Fitting a minibinder to a greasy helical surface

How does a binder grip a surface that offers plenty of hydrocarbon but few polar side chains? That is the problem posed by this largely helical site on a membrane protein from Actinomycetes.

Target sequence: MIEATEIGNPLHVTTPPNDPSATTAATTDDGPDPDAITSLTDVVRPDGPRPVAHALASVEELSAVDAPAGQLADLVNGAIPTAVLDVLRGRWLGHPLHPVLVTVPIGAWMAVPVLDLTGQRIAAQRLVAFGIAAALPASITGLAEYTTLDTAQRRVAVVHMAANTVSLGCLARSWWHRHNGFALRGGGWSLAGLAISGVAGALGGHLSYSQSAGVLRER

The 64-residue starting minibinder, which lays two helices against the site: GEKEERREEVFSFFSLQSKLQFFFFVKILKDSGNDDPKVYLLVFLVNEFFYANQFAYFDFQFKR

A model of the two together, with the target as the first chain:
């Protein structure tokens, strides 16, 4: 007769390759992984890599900054009219303005290593200074975005701003060394500042993507 | 629709910003005494690569 009778038992096909006890422990026991329940950080797992997930969770739990973070938001909201804040937030563009403006200082600092490696010391110094100056309008748009954040988002944003402040300090120190004729030290400090800006960019991306992807919270 | 018009406006803004930034880099290089055309090419390539990646990242982040 035809093989249809053998095929008519789907359990033969699925059971041996998919050991139900191993799969069932993962799928039918809604009981959580003991490690997943014992840690608040397991609720917020952006991508699974343990060191990055733990670092991000630690920042999101940093309640010590809540008071100064709220004071900063109140200051910005009080100092800048709402209509101006909406322009700074990029309402006219249909997308946030801050990420666009931040490309100016970062782009400038990305070119600095090329200038250092090609012996363009004066140009490198000037480009470091240009990036520092361009960071001011980018920071202002970031403060306008900051006032729209909730408490958990503000914790990430404060660390992001602190990292950018340290980066700017490195870039300012780079400029000072270059001004005094120490181009190699200046190159090292601008690379450090650029690397820290990369970390700040990752925090900014997490703030935009992972926290807004929390759409299950009924936004 | 409106989303496509806003995407086109953002792309135009990035394109303008990239061109203005490269023009400023050229000015810095000239005012700093650079005569080597290979340096201009390298800076152009870094600028183009950076802005192409920034627009792609921006578009991806806000296209959901």

Every verdict on binding, like every structure here, comes from computation rather than measurement. All mutations are in the binder, and each mutant is built on and compared with the parent, the best design so far.

1. What happens to binding with p.Phe14Leu and p.Asp31Thr? It is predicted to go up, and this mutant becomes the parent. In helix 1, leucine keeps phenylalanine's contact with target Val100. Thr31 retains the backbone hydrogen bond to target Arg126 and adds one through its side chain. New packing also appears against target Trp92, Ala111 and Phe130. Either mutation could be responsible.

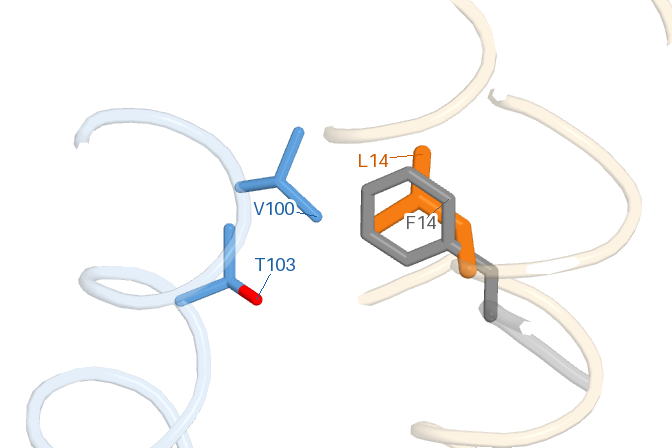
The p.Phe14Leu site, with the old side chain gray, the new one orange, and target Val100 and Thr103 blue. Here and below, any dashes link polar atoms that lie close in one sampled model; the text follows the consensus of the predictions, so the two can differ.

2. Does p.Phe25His make this a weaker binder? Yes, far weaker by prediction. The parent's Phe25, in helix 1, rests against target Ala108, Leu127 and Phe130, whereas the mutant cannot be placed reliably. Histidine's polar ring probably suits this nonpolar patch poorly.

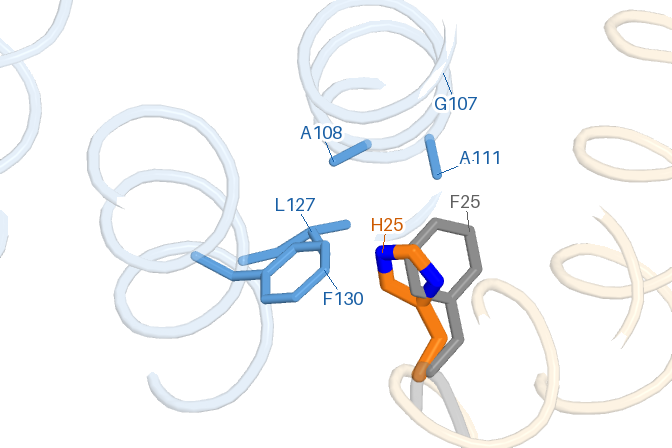
The p.Phe25His mutant laid onto the parent's pose, near target Ala108, Leu127 and Phe130.

3. Is binding up, down or flat after p.Val43Phe and p.Phe58Asn? Sharply down, the prediction says, with no clear binding mode. In helix 2, Val43 only grazes target Leu115, while Phe58 covers target His95, Pro99 and Val100. Asparagine may forfeit that cover, or the new ring at 43 may crowd the interface.

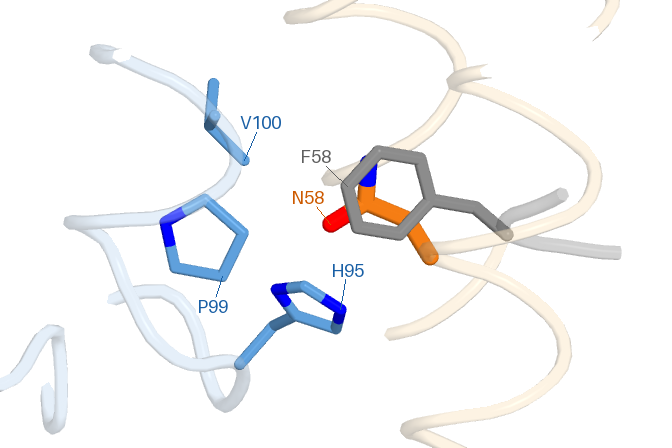
The p.Phe58Asn site with target His95, Pro99 and Val100.

4. Which binds more tightly, the parent or the mutant with p.Gln17His and p.Gln54Thr? The parent, by a wide computed margin. Its Gln17, in helix 1, hydrogen-bonds to the target's Val100 backbone and Thr103, and its Gln54, in helix 2, leans on that same threonine. The mutant's placement is uncertain, but both replacements may lack glutamine's flexible reach.

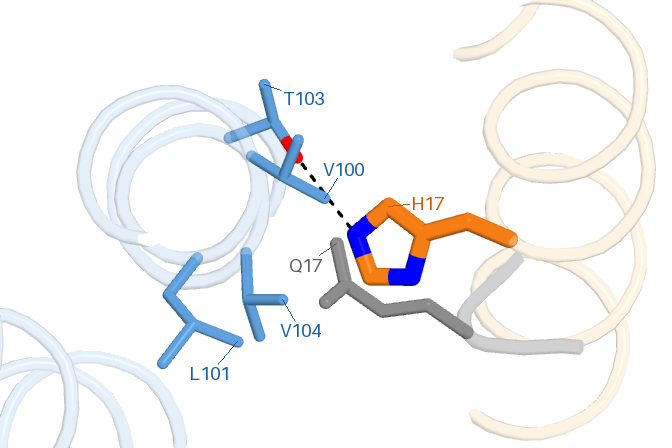
The p.Gln17His site with target Val100, Thr103 and Val104.

5. Would swapping the parent for the p.Phe25Trp mutant improve our hit? No, it is a large predicted setback, and no dependable complex emerges. Tryptophan may be too bulky to sit among target Ala108, Leu127 and Phe130. Together with histidine, it suggests that aromaticity alone is insufficient here.

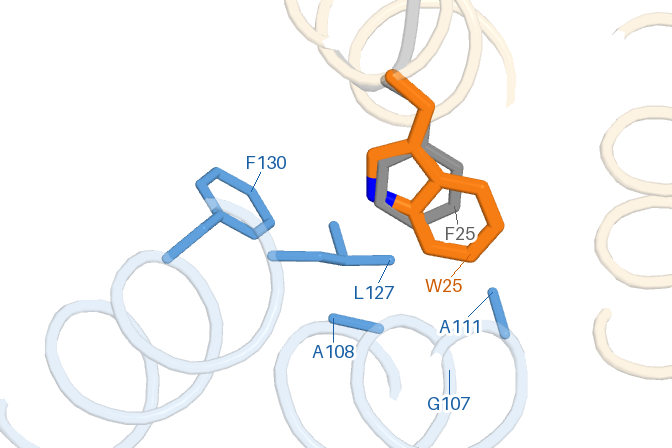
The p.Phe25Trp site with target Ala108, Leu127 and Phe130.

6. Do p.Gln17Asn and p.Val39Leu make the binder stickier? No, much less sticky as modelled, with its position unresolved. Asparagine keeps the amide but, one carbon shorter, may not reach target Val100 and Thr103. Leucine also adds bulk where Val39, in helix 2, meets target Thr118 and Gln120, so the cause is ambiguous.

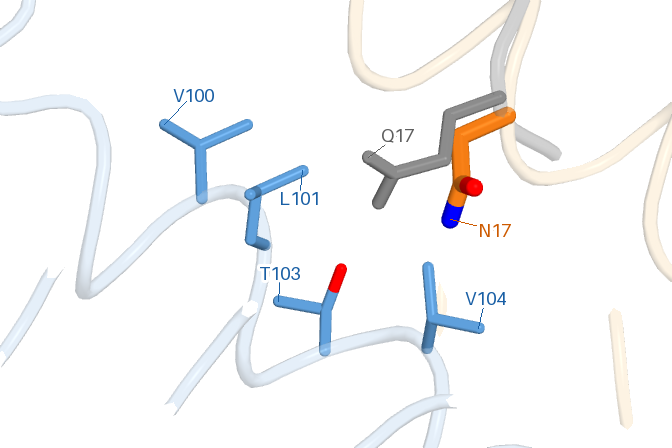
The p.Gln17Asn site laid onto the parent's pose, near target Val100, Thr103 and Val104.

7. What happens to binding with p.Phe50Gln and p.Tyr51Ile? It is expected to fall steeply. In helix 2, Phe50 lies across target Thr103, Ile106, Gly107 and Met110, and the binder's Tyr51 hydrogen-bonds to that threonine. Removing both rings and the hydroxyl may be why no convincing fit remains.

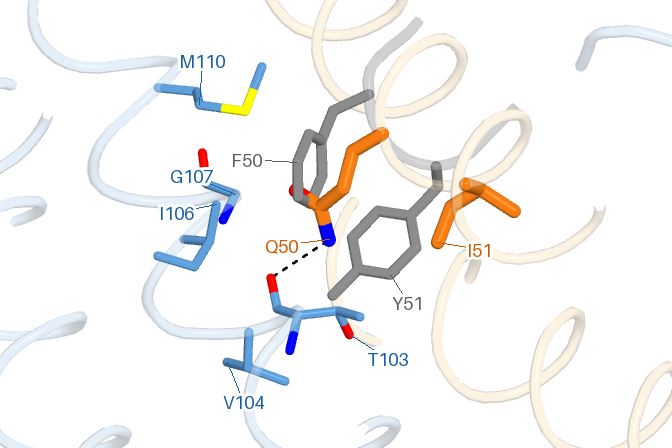
The p.Phe50Gln and p.Tyr51Ile sites with target Thr103, Ile106, Gly107 and Met110.

8. Do p.Glu9Gln and p.Ile28Met weaken binding? Yes, greatly, in a prediction that leaves the new contacts unclear. In helix 1, Glu9 merely brushes target Trp92 and Leu93, while Ile28 nestles against target Ala123, Arg126 and Leu127. Trading its branched shape for flexible methionine is a plausible cause, though not an isolated one.

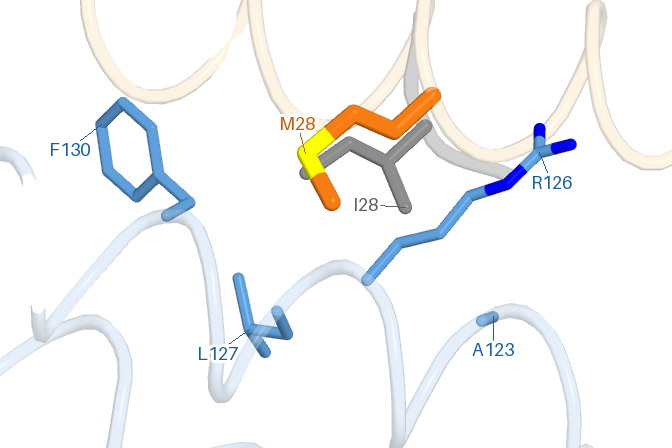
The p.Ile28Met site with target Ala123, Arg126 and Leu127.

9. Up, down or flat: where does binding go after p.Gln21Met and p.Thr31Gln? Far down, as computed, with no settled arrangement. In helix 1, Gln21 hydrogen-bonds to the backbone of target Val104, a role methionine cannot readily fill. The longer side chain at 31 may also disturb the bonds to target Arg126.

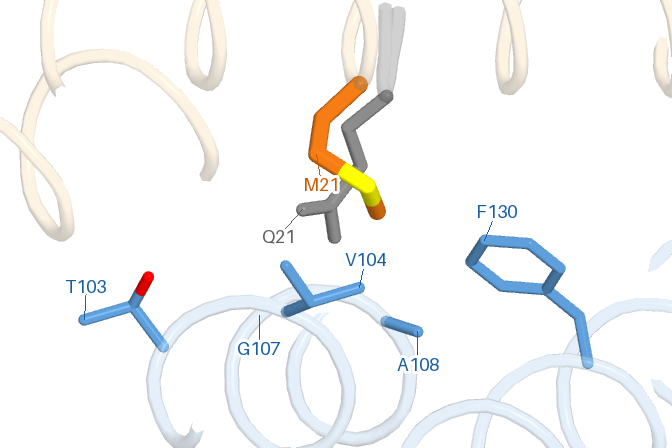
The p.Gln21Met site with target Val104, Gly107 and Ala108.

10. Compare the parent with the mutant carrying p.Phe13Leu and p.Leu42Phe: which holds tighter? The parent is predicted to, by far. Its Phe13, in helix 1, spans target Trp92, Leu93, Leu97, Val100 and Leu101, and its Leu42, in helix 2, touches target Val114. The mutant's geometry is doubtful, but it may underfill the first site or overfill the second.

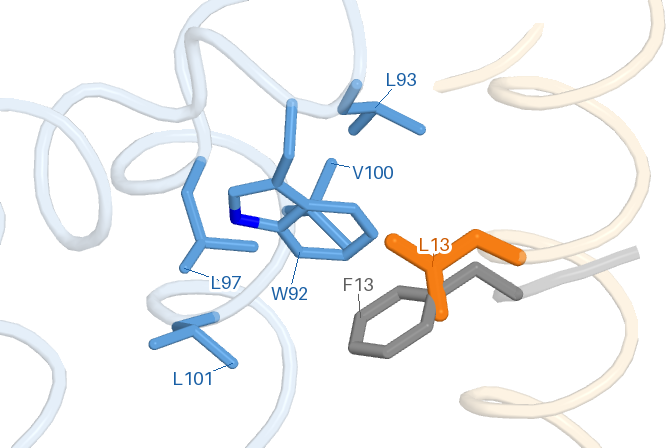
The p.Phe13Leu site with target Trp92, Leu93, Leu97, Val100 and Leu101.

11. Would adopting p.Phe24Val and p.Phe25Ser improve our hit? No, the prediction is a major setback with no trustworthy complex. Both of the parent's rings contact target Phe130, and the second also reaches target Ala108 and Leu127. Two small side chains probably leave much of this patch uncovered.

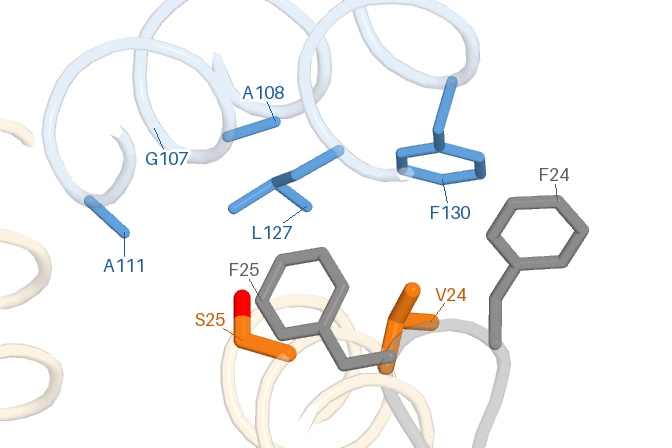
The p.Phe24Val and p.Phe25Ser sites with target Ala108, Leu127 and Phe130.

12. Is the binder stickier with p.Ser32Met and p.Gln61Trp? No, it is modelled as far less sticky and finds no definite seat. In helix 1, little Ser32 fits against target Ile122 and Ala123 and hydrogen-bonds to target Arg126. Methionine is larger and lacks the hydroxyl. Gln61, in helix 2, has no consistent target contact, though tryptophan there could also interfere.

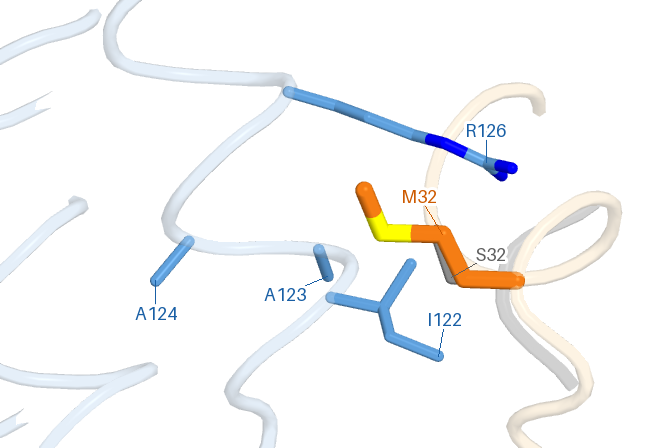
The p.Ser32Met site laid onto the parent's pose, near target Ile122, Ala123 and Arg126.

13. What do p.Gln17Leu and p.Ile28Trp do to binding? Predicted binding drops heavily, and the orientation becomes uncertain. Leucine cannot reproduce glutamine's hydrogen bonds to target Val100 and Thr103, and tryptophan may not fit isoleucine's place beside target Ala123 and Leu127. Either might suffice.

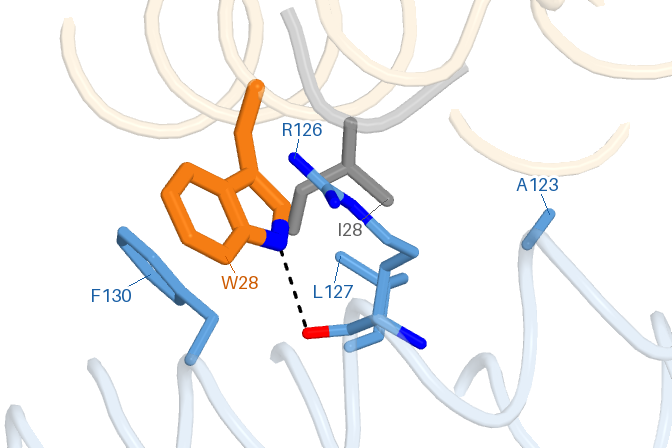
The p.Ile28Trp site with target Ala123, Arg126 and Leu127.

14. Do p.Asn34Glu and p.Val43Asp make a weaker binder? Yes, much weaker by computation, with no reliable contacts to inspect. The parent's loop residue Asn34 hydrogen-bonds to target Gln120, and its Val43 sits near target Leu115. Both become acidic, and a carboxylate beside leucine may be especially costly because it sheds water without gaining a partner.

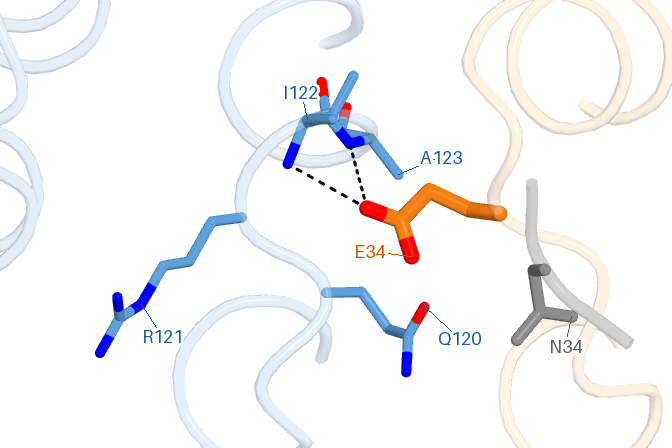
The p.Asn34Glu site with target Gln120, Arg121 and Ile122.

15. Is binding up, down or flat after p.Val10Ser and p.Gln21Tyr? Well down, according to a prediction that fixes no clear position. Serine may weaken the packing of Val10, in helix 1, against target Leu93 and His95. Tyrosine is probably too large and rigid to copy glutamine's bond to the backbone of target Val104.

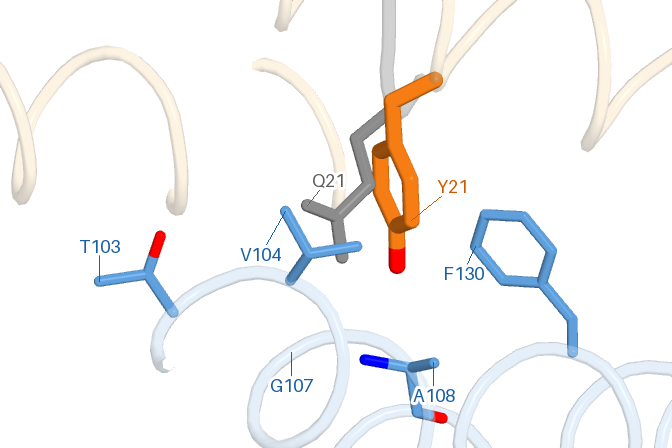
The p.Gln21Tyr site with target Val104, Gly107 and Ala108.

16. Which binds more tightly, the mutant with p.Gln21Thr and p.Phe58Leu or the parent? The parent has a large predicted lead, and the mutant's fit is undetermined. Threonine may fall short of the backbone of target Val104, while leucine offers target His95, Pro99 and Val100 less surface than a ring does.

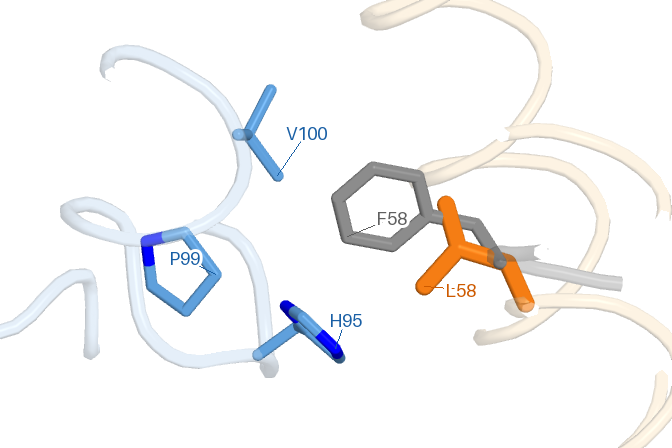
The p.Phe58Leu site with target His95, Pro99 and Val100.

17. Would swapping the parent for the p.Glu9Lys mutant improve our hit? Yes, it is a large predicted improvement and becomes the parent. Where glutamate hardly reaches the target, lysine hydrogen-bonds to the backbone of target Trp92 and lies along target Leu93. Its amine can donate to a carbonyl, as a carboxylate cannot. This apparently outweighs losing Tyr51's hydrogen bond to target Thr103 and the contacts of binder Phe25 and Ile28 with target Phe130 and Arg126, respectively.

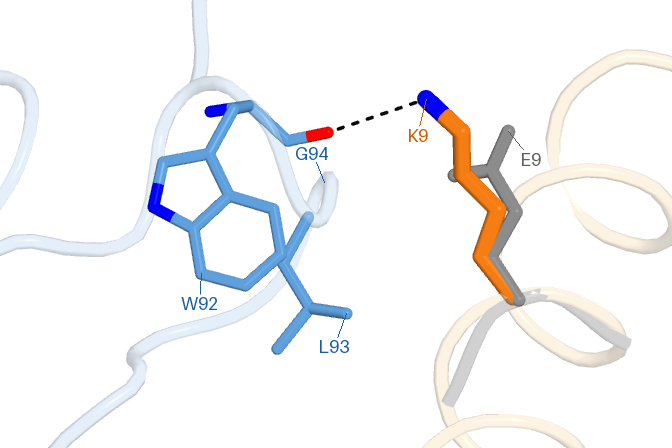
The p.Glu9Lys site with target Trp92, Leu93 and Gly94.

18. Do p.Asn34Val and p.Phe50His make the binder stickier? Yes, stickier as modelled, and both are kept. Val34 still touches target Gln120 but gives up the hydrogen bond. His50 preserves the ring's packing and adds hydrogen bonds to the backbone of target Thr103 and Gly107. Binder Phe13, Phe25 and Leu29 gain contacts, while binder Ile28 leaves target Ala123 and Leu127. Histidine's bonds are an attractive explanation, but neither mutation is tested alone.

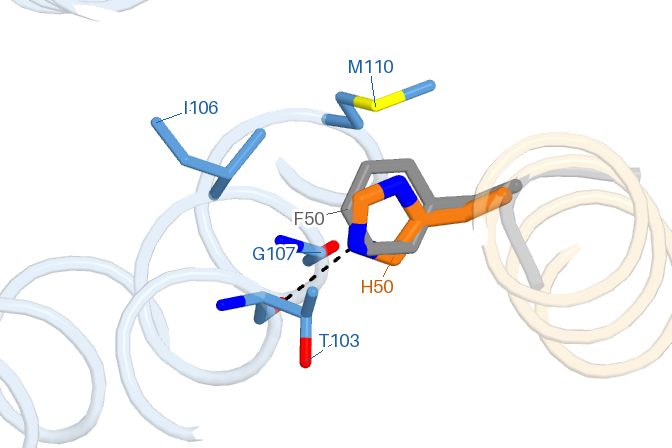
The p.Phe50His site with target Thr103, Ile106, Gly107 and Met110.

The best design overall carries p.Glu9Lys, p.Phe14Leu, p.Asp31Thr, p.Asn34Val and p.Phe50His, and is predicted to bind far better than the start: GEKEERREKVFSFLSLQSKLQFFFFVKILKTSGVDDPKVYLLVFLVNEFHYANQFAYFDFQFKR

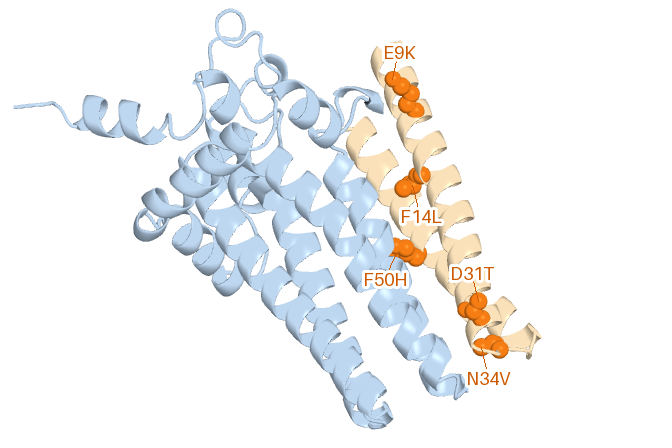
The final complex, with the target pale blue, the binder pale orange and side chains that differ from the start as orange spheres.

What does this target want? The predictions favor closely fitted hydrophobic packing, interspersed with side chains that hydrogen-bond to the target's backbone. The clearest evidence, from single mutations, supports a long donor, lysine, at binder position 9, and phenylalanine over histidine or tryptophan at 25.

Paired mutations more tentatively favor phenylalanines at binder positions 13, 24 and 58, glutamines at 17 and 21, isoleucine at 28, small hydroxyl side chains at 31 and 32, and a ring able to hydrogen-bond at 50. They argue against shrinking those rings, replacing those glutamines, adding bulk at 28 or 32, or putting acidic side chains at both 34 and 43.